Designing a minibinder for a Colletotrichum protein

The surface this binder covers is an exposed helix, offering both hydrophobic and charged side chains, together with the loops around it. It belongs to a Colletotrichum protein annotated as containing a type I restriction enzyme R protein N-terminal domain. The binder is a helical chain of 73 residues.

Target sequence: MHLPVIKRYYNNLKPNSLEVDVDILWSNILPLYFDIRKDYGIEPQQRPYPGVVKTTDFVITAVRNGQPKKIVVIEDKRVSDEGSGAVWQEAVTQVTDYMKVARTSNFVTFRKTETVYAIVTVGRYSRFYKLRKNELQLVDFDNTGGKTYEFKKDEESIDGILLDIVQKTVH

Starting binder: SLDDLSEQQQYDFLMGFGFLALEKYRPKADEVNEKVLKAQDERDVTFKDILNIARGVLGDDQYNEIVNITLAQ

Every structure and binding outcome here comes from a computer model, and none has been measured. Each mutant carries one edit to the running best, initially the starting binder, and is compared with it. Edited residues are always the binder's, and the partners they contact are the target's.

Is G16P expected to let the binder engage the target more strongly?

Prediction: No, far less strongly. Gly16, in the binder's first helix, only grazes the target's Pro48 and Tyr49, and with proline the model finds no reliable placement for the binder. Proline lacks a backbone NH and may distort the helix at this point.

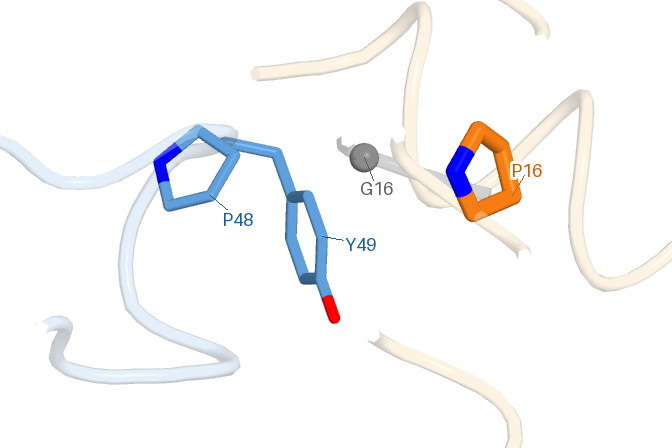
G16P laid onto the earlier design's pose near Pro48 and Tyr49, with the old residue gray, the new one orange and the target's residues blue. The close-ups each come from a single predicted structure, whose polar contacts are dashed; the text goes by what most predictions agree on, which may be fewer bonds.

How would you characterise the computed binding outcome of L37Y?

Prediction: Impaired binding. Leu37, in the second helix, rests against the target's Arg103. Tyrosine keeps that contact, adds a hydrogen bond to it and reaches Leu136, but the binder's Met15 loses touch with Lys70. The larger ring may shift the binder's seating.

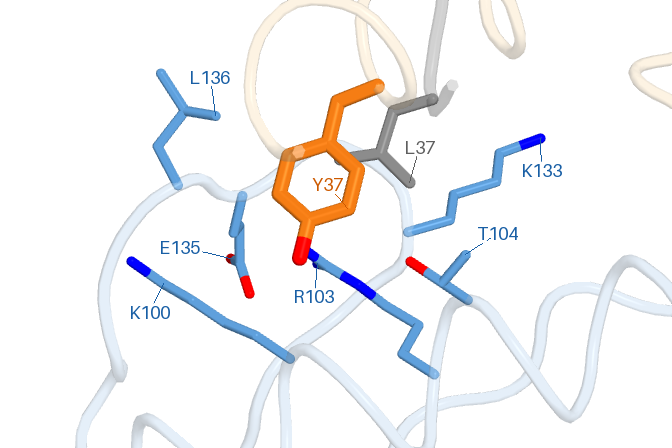
L37Y beside the target's Arg103 and Leu136.

True or false: the N33F mutant and the running best are modelled to bind about equally?

Prediction: False; the mutant binds better. Asn33, in the second helix, hardly reaches the target, whereas phenylalanine lies against Lys100 and Val101. The ring probably fills spare room over valine and the hydrocarbon part of lysine. The binder's Leu37 also picks up Glu135, while its Tyr11 loses a hydrogen bond to the Lys70 backbone. N33F is carried forward.

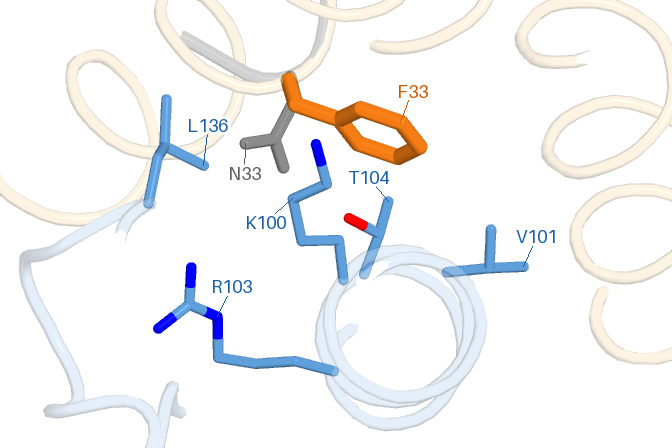
N33F with the target's Lys100, Val101 and Thr104.

With Phe33 in place, where does L37Y land relative to the running best?

Prediction: Below it. Leu37 now sits against the target's Asn134, Glu135 and Leu136. Tyrosine trades Glu135 for Arg103 and hydrogen bonds to Thr104 and the Lys100 backbone. In both backgrounds, extra hydrogen bonds bring no predicted benefit, suggesting that leucine's smaller, nonpolar shape fits better.

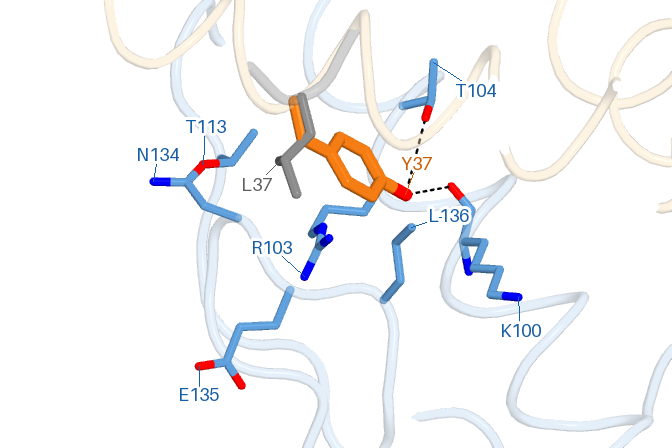
L37Y among the target's Lys100, Arg103, Thr104, Asn134 and Leu136.

Would you please tell me where L20E stands in predicted binding?

Prediction: Level with the running best. Leu20, in the first helix, leans on the target's Tyr49, which glutamate only brushes. Elsewhere the binder's Gln40 gains a hydrogen bond to Thr113. Either the changes offset each other or the leucine contact matters little. Leu20 stays.

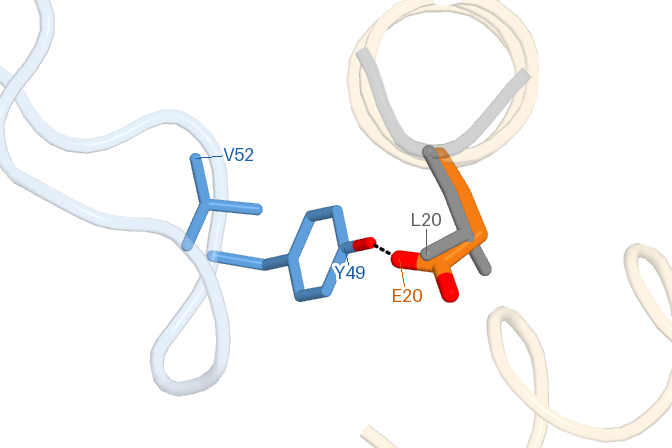
L20E near the target's Tyr49 and Val52.

Will D41T strengthen the modelled binding?

Prediction: No, it stays about the same. At this point in the second helix, aspartate and threonine alike make only glancing contact with the target's Asn134, so the charge seems dispensable. Asp41 stays.

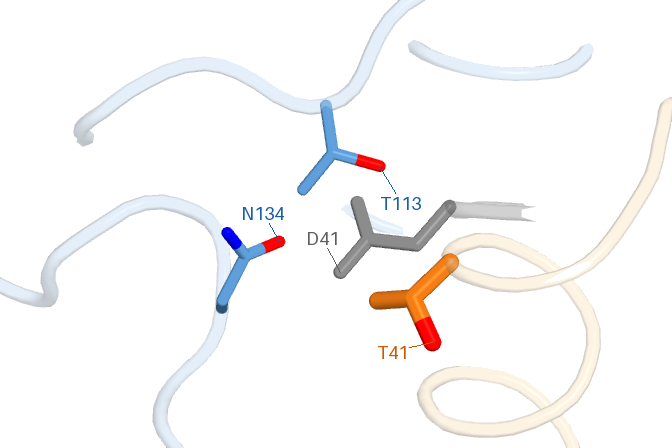
D41T near the target's Thr113 and Asn134.

What is the computed binding outcome of Q73V?

Prediction: Essentially unchanged binding. The binder's last residue lies against the target's Tyr49 and Pro50 as either glutamine or valine. A chain end is often mobile, which may explain the tolerance. Gln73 stays.

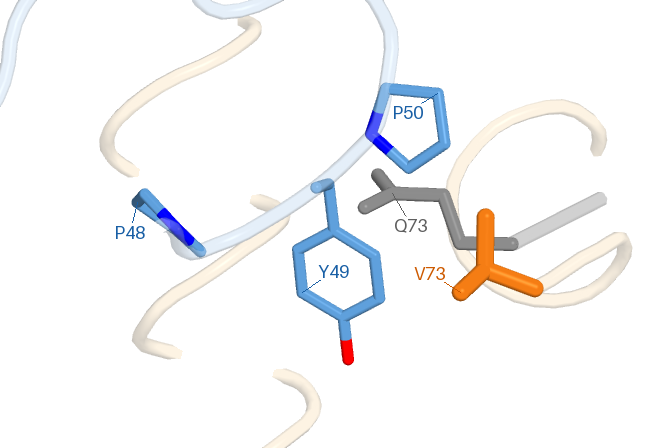
Q73V beside the target's Tyr49 and Pro50.

Claim: the M15Y mutant and the running best are expected to bind about equally. True or false?

Prediction: False; the mutant binds far worse. Met15, in the first helix, nestles among the target's Lys70, Tyr98, Val101, Ala102 and Ser105. Tyrosine retains Lys70, Val101 and a backbone hydrogen bond to Ser105, but gives up the remaining packing. A flexible methionine can apparently follow a recess that a broad, rigid ring cannot.

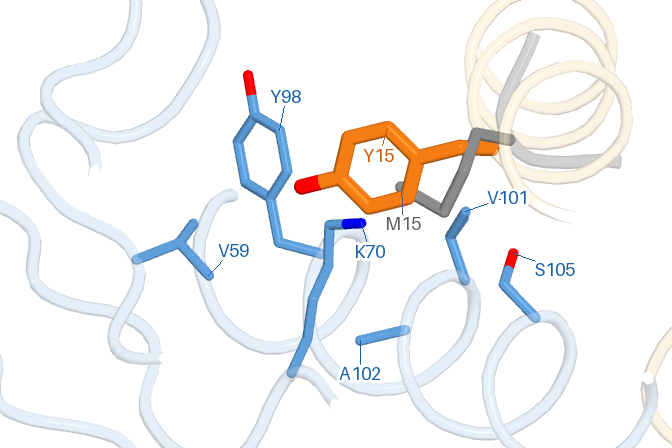
M15Y among the target's Lys70, Tyr98, Val101, Ala102 and Ser105.

Where does R26K land relative to the running best?

Prediction: Below it. Arginine and lysine both form a salt bridge from the second helix to the target's Asp97, and the mutant even gains contacts elsewhere, so the contacts leave the drop unexplained. Arginine's broad guanidinium group may pair better with the carboxylate.

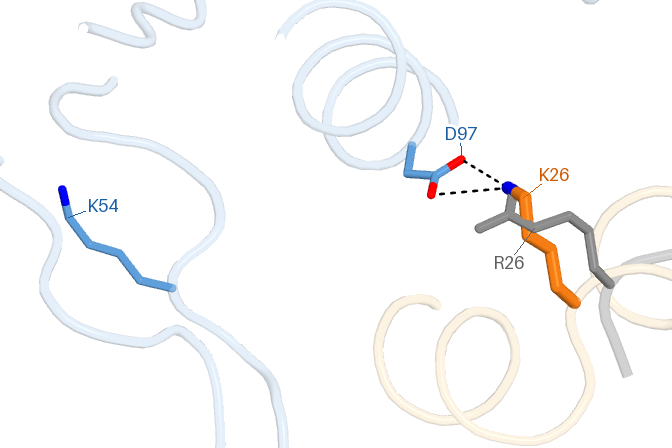
R26K with the target's Lys54 and Asp97.

Could you tell me where Y11P stands in predicted binding?

Prediction: Ahead of the running best. Tyr11, in the first helix, lies against the target's Lys70, Ser105 and Asn106 and hydrogen bonds to Asn106. Proline gives these up, and its backbone accepts a hydrogen bond from Ser105, replacing the one made by the binder's Met15. The binder's Phe47 and Ile50 gain contact with Val108 and Thr104, respectively. A compact, rigid residue may let the binder settle differently. Y11P is carried forward.

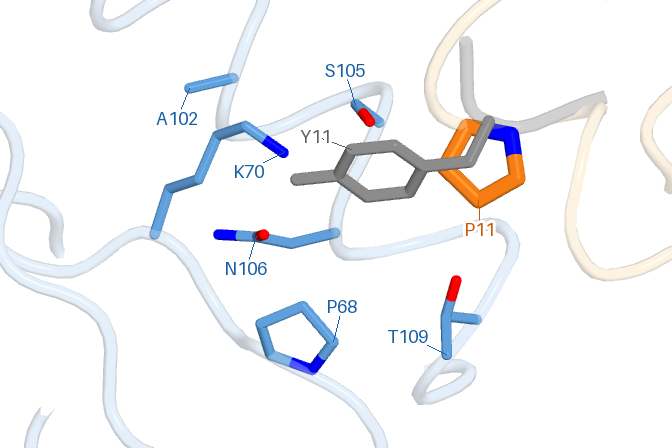
Y11P near the target's Lys70, Ser105 and Asn106.

Is F33N expected to let the binder engage the target more strongly?

Prediction: No, less strongly. Restoring asparagine removes the ring's packing against the target's Lys100 and Val101, and the binder's Leu37 loses Glu135. This mirrors N33F and supports the inference that filling this space helps.

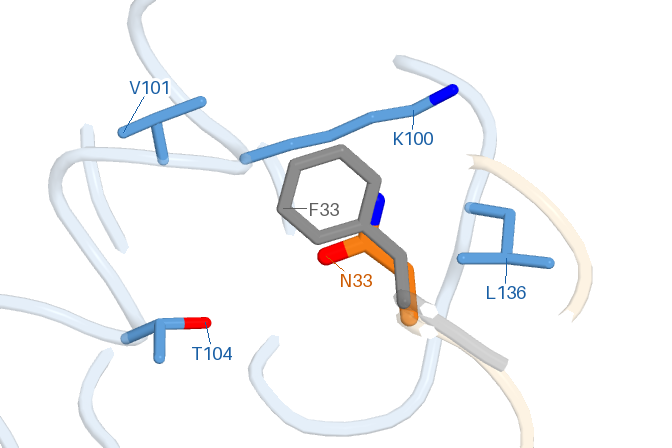
F33N with the target's Lys100, Val101 and Thr104.

How would you characterise the computed binding outcome of L14R?

Prediction: Greatly impaired binding. Leu14, in the first helix, covers the target's Thr104, Ser105 and Val108. With arginine, no dependable complex emerges. A long, charged side chain is probably hard to bury against this uncharged patch.

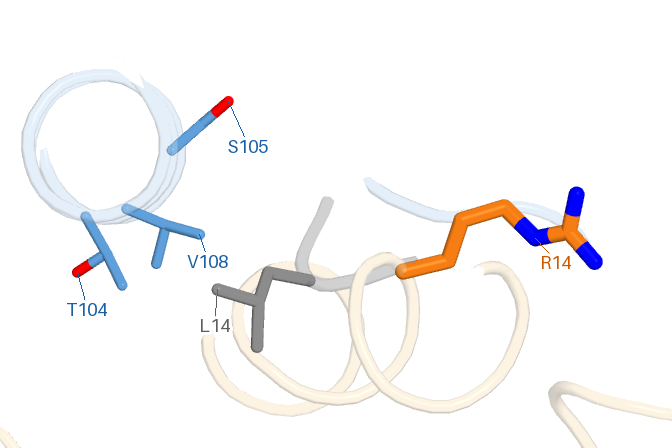
L14R by the target's Thr104, Ser105 and Val108.

True or false: the T70F mutant and the running best are modelled to bind about equally?

Prediction: True, about equally. Thr70, in the fourth helix, skims the target's Tyr49. Phenylalanine rests on Pro50, and the binder's Met15 and Phe19 gain contacts with the same loop. Added packing at this edge brings no clear predicted gain, so Thr70 stays.

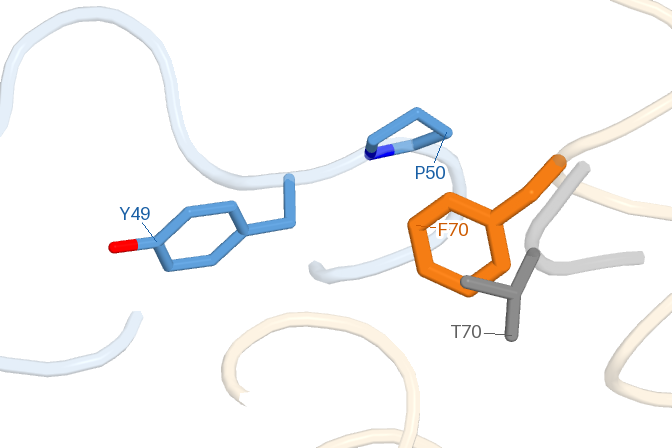
T70F beside the target's Tyr49 and Pro50.

Where does I69V land relative to the running best?

Prediction: On par. Neither side chain, in the fourth helix, keeps a lasting contact with the target, so trimming a carbon probably changes little. Ile69 stays.

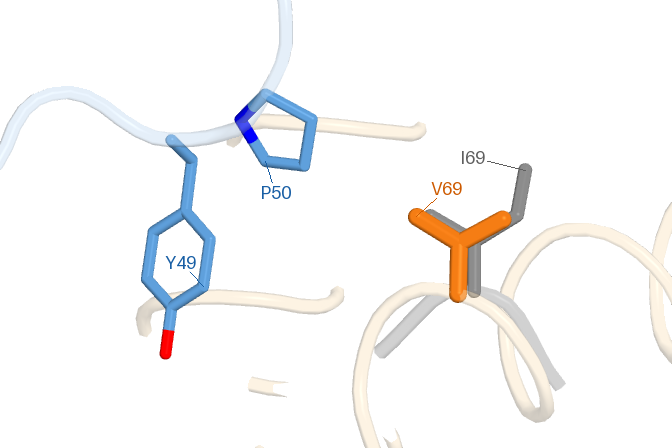
I69V with the target's Tyr49 and Pro50.

Would you please tell me where P11L stands in predicted binding?

Prediction: Far behind the running best. Leucine keeps the backbone hydrogen bond to the target's Ser105 and adds packing on Ser105, Val108 and Thr109. The contacts do not account for the loss. Since tyrosine also trails proline, small size or backbone constraint may matter more here than reach.

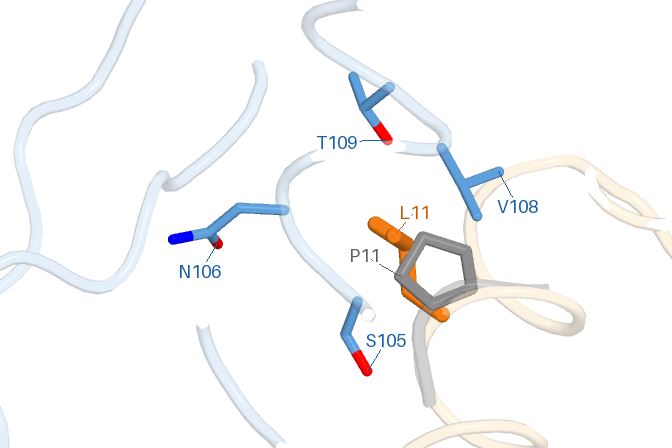
P11L near the target's Ser105, Val108 and Thr109.

Will F19M strengthen the modelled binding?

Prediction: Yes. Phe19, in the first helix, sits against the target's Asp97, Tyr98 and Val101. Methionine holds these and also reaches Val52. The binder's Met15, Leu20 and Glu23 gain contacts with Tyr49, Gly51 and Val52, respectively, though its Phe47 loses Val108. The slimmer chain seems to let the target's loop draw closer. F19M is carried forward.

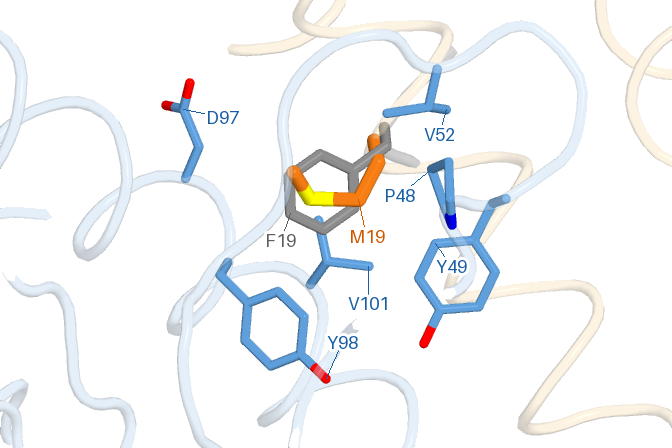
F19M among the target's Val52, Asp97, Tyr98 and Val101.

What is the computed binding outcome of M19V?

Prediction: Greatly impaired binding. Valine scarcely reaches the target's Val52, Tyr98 and Val101 and misses Asp97, while the binder's Met15, Leu20 and Ile69 lose contacts with the neighbouring loop. Short, branched valine probably leaves a gap that phenylalanine fills and methionine fits best.

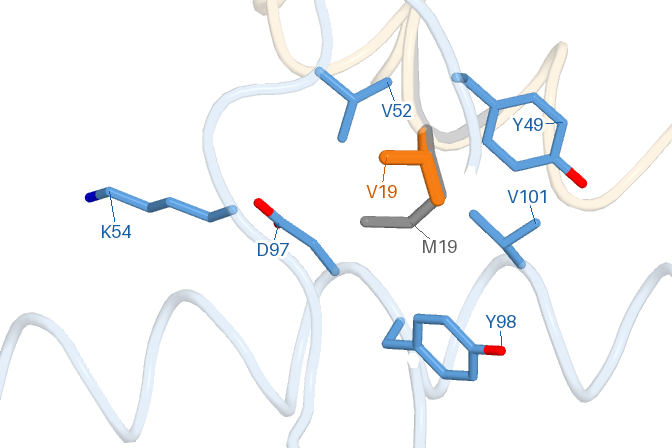
M19V among the target's Val52, Asp97, Tyr98 and Val101.

The best design overall combines N33F, Y11P and F19M. It is predicted to bind far better than the starting binder, and the model is confident of its interface.

Final binder: SLDDLSEQQQPDFLMGFGMLALEKYRPKADEVFEKVLKAQDERDVTFKDILNIARGVLGDDQYNEIVNITLAQ

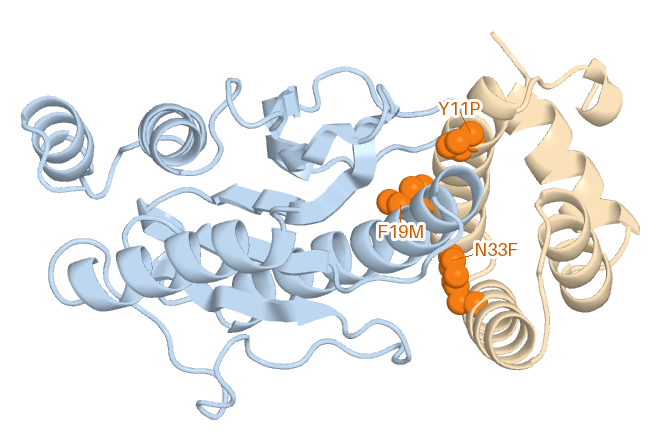
The whole final complex, with the target pale blue, the binder pale orange and the side chains that differ from the start as orange spheres.

What does this target want from a binder?

The predictions favor a closely fitted hydrophobic core along the target's helix: flexible methionines at binder positions 15 and 19 around Tyr98 and Val101, leucine at 14 against Val108, and phenylalanine at 33 over Lys100 and Val101. Around that core, they favor proline at 11, leucine at 37 against the Asn134 to Leu136 loop, and arginine at 26 paired with Asp97. The binder's Asp30 and Asp44 also form salt bridges with Lys100 and Arg111, though neither was varied. Positions 20, 41, 69, 70 and 73 tolerate the edits tried.

The predictions argue against proline at 16, arginine at 14, tyrosine at 15 or 37, leucine at 11, lysine at 26, and short side chains such as valine at 19 or asparagine at 33. On this surface, fit appears to count for more than added contacts.